# Nanobody against a RelE/ParE family toxin: substitutions at the binding site

The target is a type II toxin-antitoxin system toxin of the RelE/ParE family, from Alphaproteobacteria. Toxins of this kind are normally held in check by a partner antitoxin. The binder is a nanobody. Every structure and every outcome on this page is computed; none has been measured in an assay.

Target: MSHRLTAPAERDILDILRMTRTRFGTAQLRTYATLIEKAMQMVAEAPDRPGMLPRPELGPDVRLFHLELAAGRRGAAAHCLYYTTGLLPDGTIGTIILRVLHEGMEPRRKVARSLTGLS
Starting binder: QVQLVESGGGLVQPGGSLRLSCAASGFTFSSLYMNWYRQVPGQGLEWVTSISTSGKTYYADSVKGRFTVSRDNPKSTVSLQMNSLKPEDTGVYYCMAYVSEGFHKLHWGQGTQVTVSS

Modelled complex:
């Protein structure tokens, strides 16, 4: 068990993929879905991984990882994972994906609401 | 907008040294979380090192002890001193910046070629 998604993070991903399909079609939907899953696995395996940005002003242990770094190609993605450490359903400590937000979105209130929902 | 220009790349023999520089403009430099990435032909981007807004440094295991990142906030530059270079270090080195507040778009330079070959 590597990570879990909050309800807001699940909605974020669904909205992103819906928009991707509408704008770019099914092939890009599939590509971007794979990319999001890859990025979640990367931060779950190594939460302090290279390229993460600490965001303690958003909440305790909150970190940011830009999906472009999971794509390994400049310009290939425009969304950021916001994540923290917490208890997983299997009782182990792991990665909680708080939100998946466009790089231009203001994160403070969105991340705060996802954190409140953890308890 | 942030603009980043790398310099200092070149051809060196194994065991040699190079110093890369990245000049930043178009934003308050002290608010930039600065990074070096490299791209080996046929592979994706590989993280090399980071330096935070407070000057804390982070290194990939493959370069620890050989590479040193530093920043000069008054000059708006980040430098990468590369010692004991190996053929595996060959690649295009990119400077990359996160803004620590506000928008989180990644800002990339155009890159500088480093070639380690006898």
């Amino acid at each position: 068990m590597s990570h879990r998604l909050t309800a807001p993070a699940e909605r974020d991903i669904l909205d992103i993929l819906r928009m991707t399909r509408t704008r770019f079609g099914t092939a890009q939907l599939r590509t971007y879905a794979t990319l999001i899953e890859k990025a979640m696995q990367m931060v779950a395996e190594a939460p302090d991984r290279p390229g993460m940005l600490p965001r303690p002003e958003l909440g305790p242990d909150v970190r940011l990882f830009h999906l472009e770094l999971a794509a390994g190609r400049r310009g290939a993605a425009a969304h950021c994972l916001y994540y923290t450490t917490g208890l997983l359903p299997d009782g182990t400590i792991g990665t909680i994906i708080l939100r998946v937000l466009h790089e231009g979105m203001e994160p403070r209130r969105k991340v705060a609401r996802s954190l409140t929902g953890l308890s | 907008q942030v603009q980043l220009v790398e310099s200092g790349g070149g051809l060196v023999q194994p065991g040699g040294s190079l110093r890369l520089s990245c000049a930043a403009s178009g934003f308050t430099f002290s608010s930039l979380y600065m990074n070096w990435y490299r791209q080996v032909p046929g592979q994706g981007l590989e993280w090399v090192t980071s330096i935070s807004t407070s000057g804390k440094t982070y290194y990939a295991d493959s370069v620890k002890g050989r590479f040193t990142v530093s920043r000069d906030n008054p000059k708006s530059t980040v430098s990468l001193q590369m010692n004991s270079l190996k053929p595996e270090d060959t690649g295009v080195y990119y400077c990359m910046a996160y803004v620590s507040e506000g928008f989180h778009k990644l800002h990339w330079g155009q890159g500088t070629q480093v070639t380690v070959s006898s």

Residues are numbered sequentially along each chain as shown, not by an antibody scheme.

The site on the target combines greasy and charged surface. Leu53, Leu64 and Leu69 offer nonpolar patches, with Pro50, Gly51 and His66 close by. Glu68 and Glu103 bring negative charge, and Arg73 and Arg74 bring positive charge. In the starting model, the binder's framework residues Tyr37, Leu45, Trp47, Tyr94 and Trp108 cover the side around Pro50, Leu69 and Arg74. Its third loop (CDR3), chiefly residues 98 to 106, runs along Leu53, Leu64, His66 and Glu103. Tyr33, in the first loop, rests against Leu53 and Pro54.

Each trial starts from the parent, meaning the best design so far.

Trial 1. The substitution is leucine 106 to tyrosine, in CDR3. Carrying it, the binder is probably a much weaker binder than the parent, which stays in place. Leu106 sits against the target's His66, Glu68 and Leu69; with tyrosine, the model finds no placement it can trust. A likely reason is size: the larger ring may not fit where leucine does.

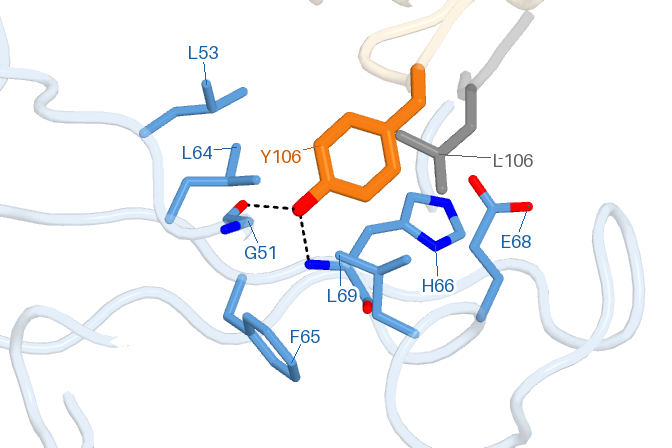
Close-up of leucine 106 to tyrosine, with the old side chain in gray, the new one in orange and target residues including His66, Glu68 and Leu69 in blue. These views use one predicted model apiece and draw its polar contacts as dashes; the text follows the consensus of the predictions, so the two can differ.

Trial 2. The substitution is lysine 105 to arginine, in CDR3. The arginine variant is predicted to lose affinity, and the parent stays. Lys105 lies against the target's Glu103. Arginine keeps that contact and adds a salt bridge to the same residue, so the contacts do not explain the loss. Evidently an extra charge pairing need not improve the prediction.

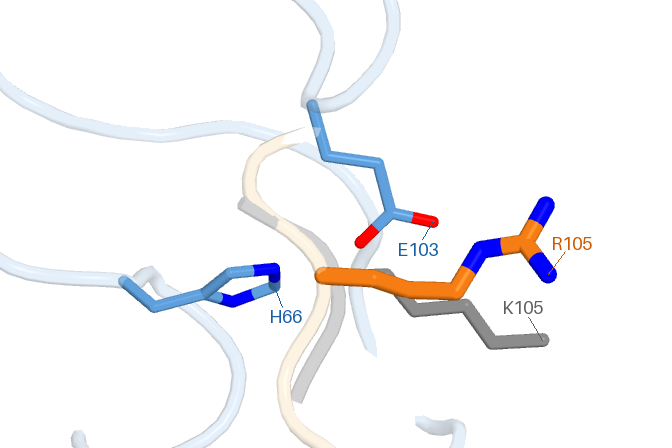
Close-up of lysine 105 to arginine, with target residues His66 and Glu103.

Trial 3. The substitution is serine 100 to alanine, in CDR3. Predicted binding after it is unchanged, tentatively, and the parent is kept. Ser100 only grazes the target's Arg55 and Glu57, and alanine only grazes Leu53. With so little contact on either side of the change, a small effect is unsurprising.

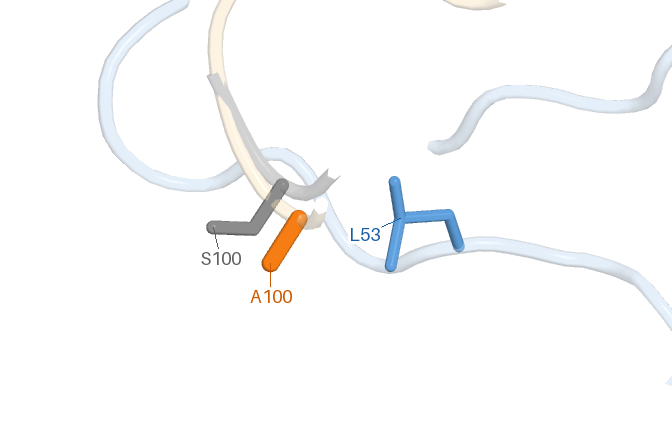
Close-up of serine 100 to alanine, with target residue Leu53.

Trial 4. The substitution is tyrosine 98 to phenylalanine, in CDR3. Under it, interaction with the target is predicted to be strongly disfavoured, so the parent stays. Tyr98 rests against the target's Leu53 and Leu64, while the phenylalanine version has no reliable modelled pose. The two side chains differ only by a hydroxyl, so its loss probably matters here, although the parent's listed contacts show no hydrogen bond from it.

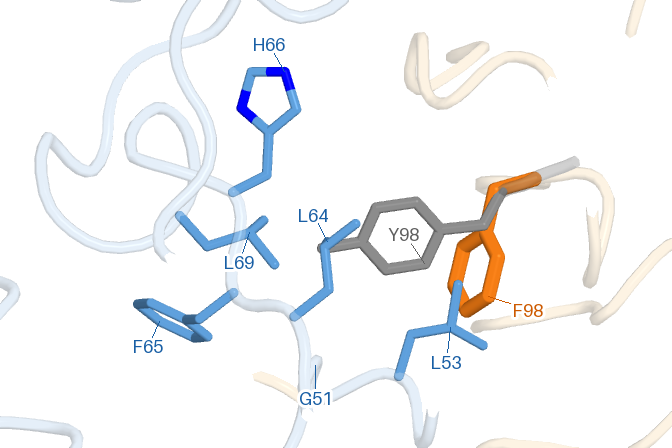
Close-up of tyrosine 98 to phenylalanine, with target residues including Leu53, Leu64 and His66.

Trial 5. Two CDR3 substitutions come together: tyrosine 98 to valine and leucine 106 to proline. As a variant of the parent, the pair is predicted to be an equally effective binder, and the parent is kept. Val98 still meets the target's Leu53 but gives up Leu64. Pro106 keeps all of leucine's contacts, with His66, Glu68 and Leu69, perhaps because it too is compact and nonpolar. Elsewhere, Tyr94 loses its hydrogen bond to Arg74, and Phe103 moves against Glu103. The trial cannot separate the two effects.

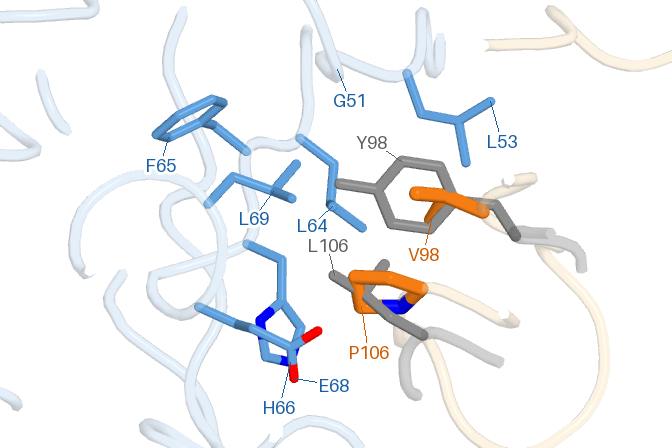
Close-up of tyrosine 98 to valine with leucine 106 to proline, with target residues including Leu53, Leu64, His66 and Leu69.

Trial 6. The substitution is tyrosine 98 to isoleucine, on its own. With it, the binder's predicted hold on the target loosens, and the parent stays. Tyrosine's contacts with Leu53 and Leu64 have no dependable counterpart, because the isoleucine model does not settle. Isoleucine is nonpolar but lacks both the ring and the hydroxyl, which may be the cost. Valine, also without them, holds level in trial 5, but only alongside proline 106.

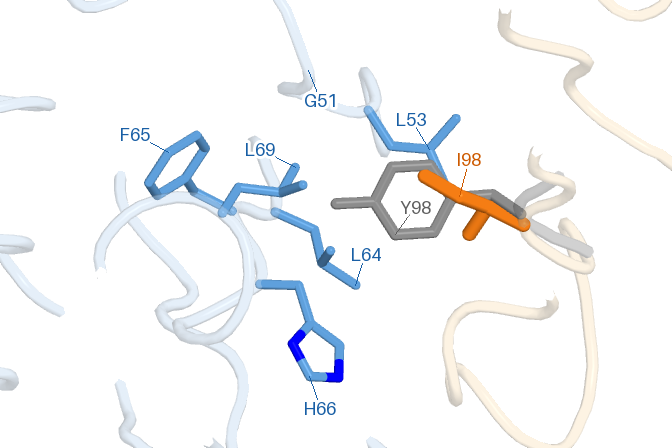
Close-up of tyrosine 98 to isoleucine, with target residues including Leu53, Leu64 and His66.

Trial 7. The substitution is lysine 105 to leucine. Carrying it, the binder is probably a stronger binder than the parent, and it becomes the new parent. Where lysine lies against the target's Glu103, leucine rests against Leu64 and His66, and its backbone forms a hydrogen bond to Glu103. Neighbouring His104 exchanges a backbone-to-backbone hydrogen bond with Glu103 for a different one to the same residue. A nonpolar side chain plausibly suits the greasy surface at Leu64 better than a charged one.

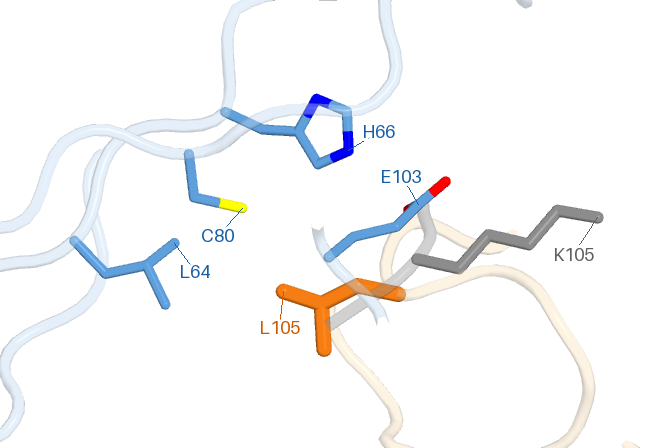
Close-up of lysine 105 to leucine, with target residues Leu64, His66, Cys80 and Glu103.

Trial 8. The substitution is phenylalanine 103 to serine, in CDR3. The serine variant is predicted to keep its affinity, and the parent is retained. In this parent, Phe103 has only a glancing contact with the target's Glu103; serine has much the same with Glu103 and Gly104. The large ring seems to contribute little here.

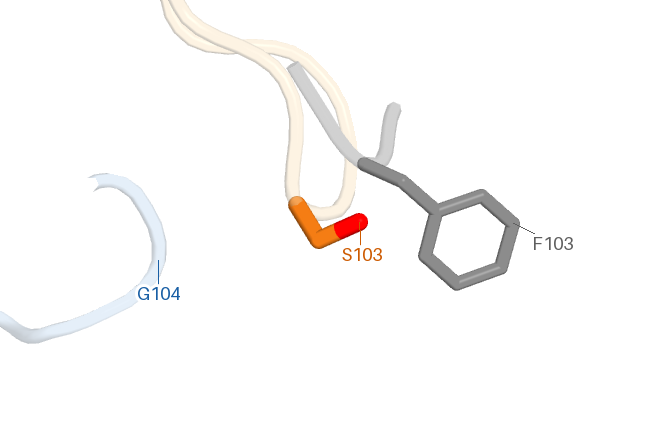
Close-up of phenylalanine 103 to serine, with target residue Gly104.

Trial 9. Two substitutions come together: tyrosine 33 to aspartate, in the first loop, and leucine 105 back to lysine. Predicted binding is reduced, tentatively, and the parent stays. Asp33 loses tyrosine's contact with the target's Leu53 and Pro54, while Lys105 returns to Glu103 and leaves Leu64 and His66. His104 shifts to Arg55, Leu64 and Pro107. Both changes put charge where the parent has nonpolar contact, a plausible cause, but their shares cannot be told apart.

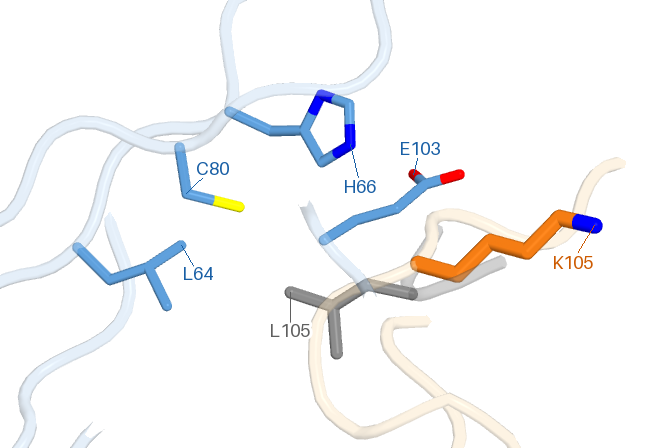
Close-up of leucine 105 to lysine, made together with tyrosine 33 to aspartate, with target residues Leu64, His66, Cys80 and Glu103.

Trial 10. The substitution is glycine 102 to proline, in CDR3. Under it, interaction with the target is predicted to be disfavoured, and the parent stays. Gly102 has no lasting contact with the target, and proline merely brushes Glu103. The losses fall nearby: Leu105 gives up Leu64 and its backbone hydrogen bond to Glu103, and His104 also loses its bond to Glu103. Proline is stiffer than glycine, so it may disturb the loop that positions these neighbours.

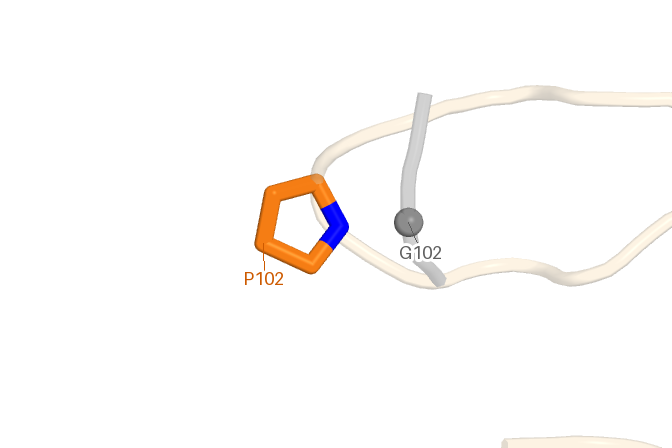
Close-up of glycine 102 to proline, with the old binder laid onto the new pose; no target residue is close enough to be drawn.

Trial 11. The substitution is tyrosine 98 to phenylalanine again, now in the leucine 105 parent. As a variant of that parent, it is predicted to be a far weaker binder, so the parent stays. Here the tyrosine side chain hydrogen-bonds to the backbone of the target's Gly51 and His66, besides resting against Leu53, Leu64 and His66. Phenylalanine cannot make those hydrogen bonds, which likely contributes, and its modelled pose is not reliable.

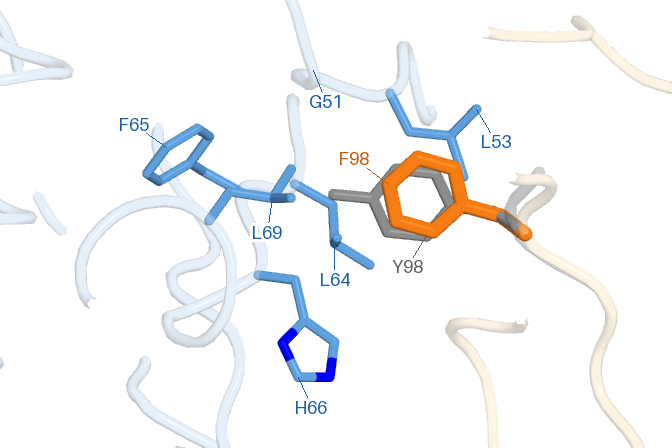
Close-up of tyrosine 98 to phenylalanine in the leucine 105 background, with target residues including Gly51, Leu53, Leu64 and His66.

Trial 12. The substitution is leucine 105 to phenylalanine. With it, the predicted hold of the binder on the target loosens, and the parent stays. Leucine's contacts with Leu64 and His66 disappear, as does its backbone hydrogen bond to Glu103; phenylalanine lies against Glu103 and Gly104 instead. His104 turns to Arg55 and Leu64. Both side chains are nonpolar, so the bulk of the ring is the likelier problem.

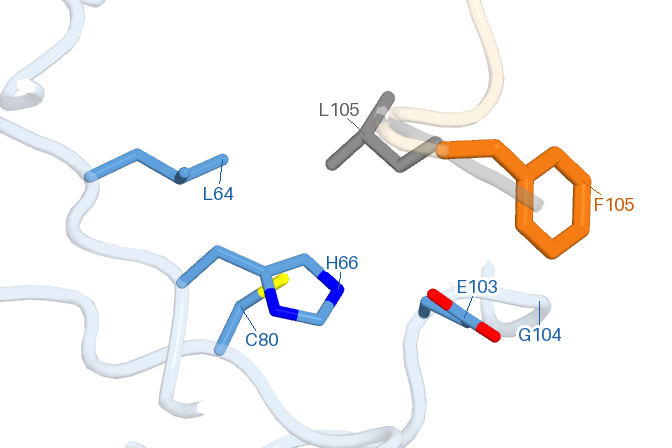
Close-up of leucine 105 to phenylalanine, with target residues Leu64, His66, Cys80, Glu103 and Gly104.

Trial 13. The substitution is leucine 106 to serine. Carrying it, the binder is probably a much weaker binder than the parent, which is kept. Leucine's contacts with the target's His66, Glu68 and Leu69 give way to a model without a trustworthy pose. Serine is small and polar, and probably offers too little nonpolar surface to replace leucine.

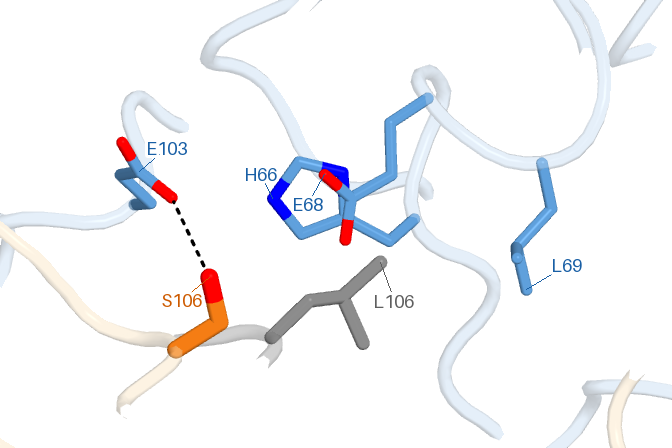
Close-up of leucine 106 to serine, with target residues His66, Glu68, Leu69 and Glu103.

Trial 14. Two substitutions come together: tyrosine 33 to leucine, in the first loop, and serine 54 to threonine, in the second. The double variant is predicted to gain affinity and becomes the new parent. Tyr33 rests against the target's Leu53 and Pro54, whereas Leu33 has no lasting contact; residue 54 has none before or after. The contacts therefore do not explain the gain, and neither change can be given the credit.

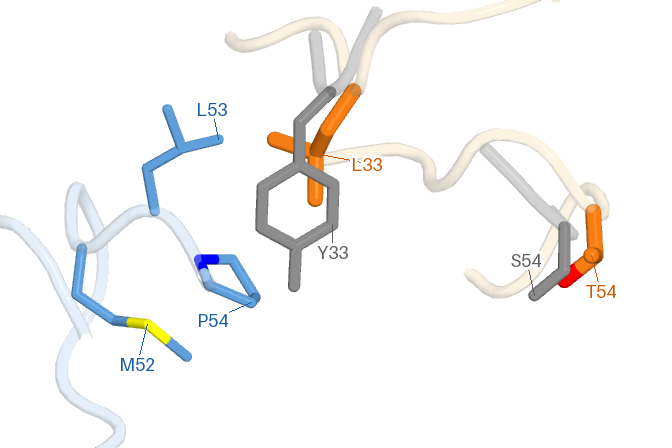
Close-up of tyrosine 33 to leucine with serine 54 to threonine, with target residues Met52, Leu53 and Pro54.

Trial 15. Two CDR3 substitutions come together: phenylalanine 103 to proline and leucine 105 to lysine. Predicted binding is greatly reduced, tentatively, and the parent stays. Phe103 only skims Glu103 and Gly104, but Leu105 sits against Leu64 and hydrogen-bonds through its backbone to Glu103. The double variant has no dependable pose. Losing a nonpolar side chain at 105 probably hurts, and a stiff proline at 103 may add to it; the trial does not divide the blame.

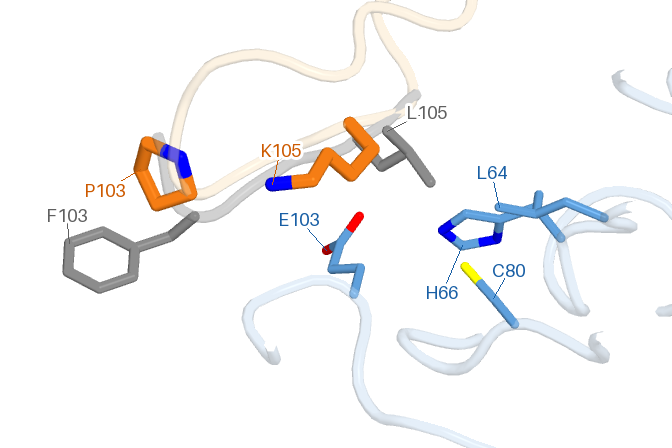
Close-up of phenylalanine 103 to proline with leucine 105 to lysine, with target residues Leu64, His66, Cys80 and Glu103.

Trial 16. The substitution is glutamate 101 to aspartate, in CDR3. Under it, interaction with the target is predicted to be favoured, and the variant becomes the new parent. Neither side chain has a lasting contact with the target. The one listed gain is next door, where His104 now rests against Glu103. Aspartate keeps the negative charge on a shorter side chain, which may let the loop settle slightly differently, but the contacts explain little.

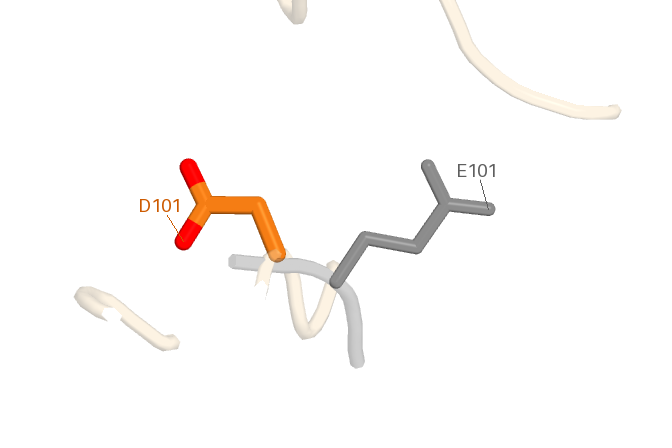
Close-up of glutamate 101 to aspartate; no target residue is close enough to be drawn.

Trial 17. Two CDR3 substitutions come together: tyrosine 98 to isoleucine and leucine 106 to aspartate. As a variant of the parent, the pair is predicted to be a far weaker binder, and the parent stays. At stake are Tyr98's hydrogen bonds to the backbone of Gly51 and His66, and Leu106's contacts with His66, Glu68 and Leu69. No reliable pose replaces them. A charged aspartate is a poor match for Leu69 and would sit near the like charge of Glu68, though the trial does not isolate its effect.

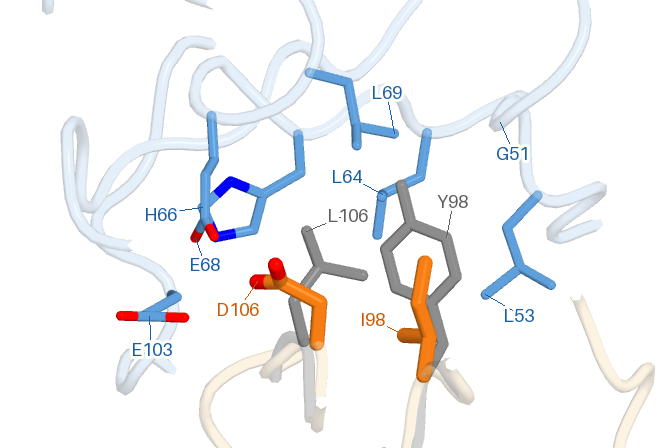
Close-up of tyrosine 98 to isoleucine with leucine 106 to aspartate, the variant laid onto the earlier design's pose, with target residues including Gly51, Leu53, His66, Glu68 and Leu69.

The overall best is the design from trial 16, predicted to bind far better than the starting one. It carries leucine 33, threonine 54, aspartate 101 and leucine 105.

Final binder: QVQLVESGGGLVQPGGSLRLSCAASGFTFSSLLMNWYRQVPGQGLEWVTSISTTGKTYYADSVKGRFTVSRDNPKSTVSLQMNSLKPEDTGVYYCMAYVSDGFHLLHWGQGTQVTVSS

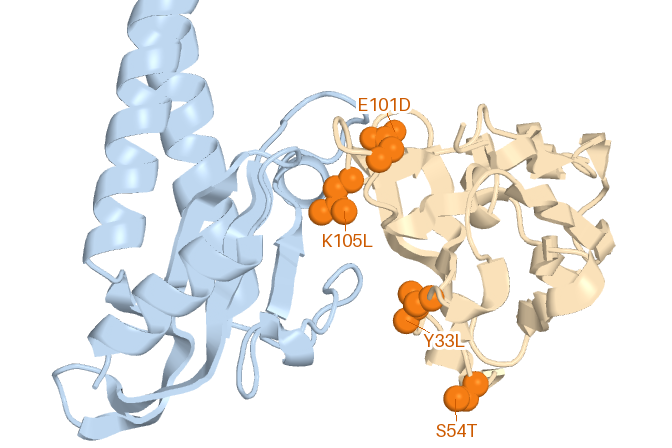
The whole final complex, with the target in pale blue, the binder in pale orange and the side chains that differ from the start as orange spheres.

What this target wants from a binder, as far as the predictions go, is a compact, nonpolar CDR3 end beside a well-placed tyrosine. At 106 they favor leucine, against His66, Glu68 and Leu69. Tyrosine and serine there each cost a great deal, and proline is tolerated only in company with valine 98. At 105 they favor leucine over lysine, arginine or phenylalanine: nonpolar, but not bulky. At 98 they favor tyrosine, which can reach Leu53 and Leu64 and hydrogen-bond to the backbone of Gly51 and His66. Phenylalanine fails there twice, and isoleucine also falls short.

Away from the main contacts, the predictions advise against proline at 102, and suspect it at 103, where serine is harmless. Leucine 33 with threonine 54, and aspartate 101, are favored for reasons the contacts do not show. Tyr37, Leu45, Trp47, Tyr94 and Trp108 hold the Pro50, Leu69 and Arg74 side in the final model. No trial alters them, so keeping them is a sensible default rather than a tested lesson.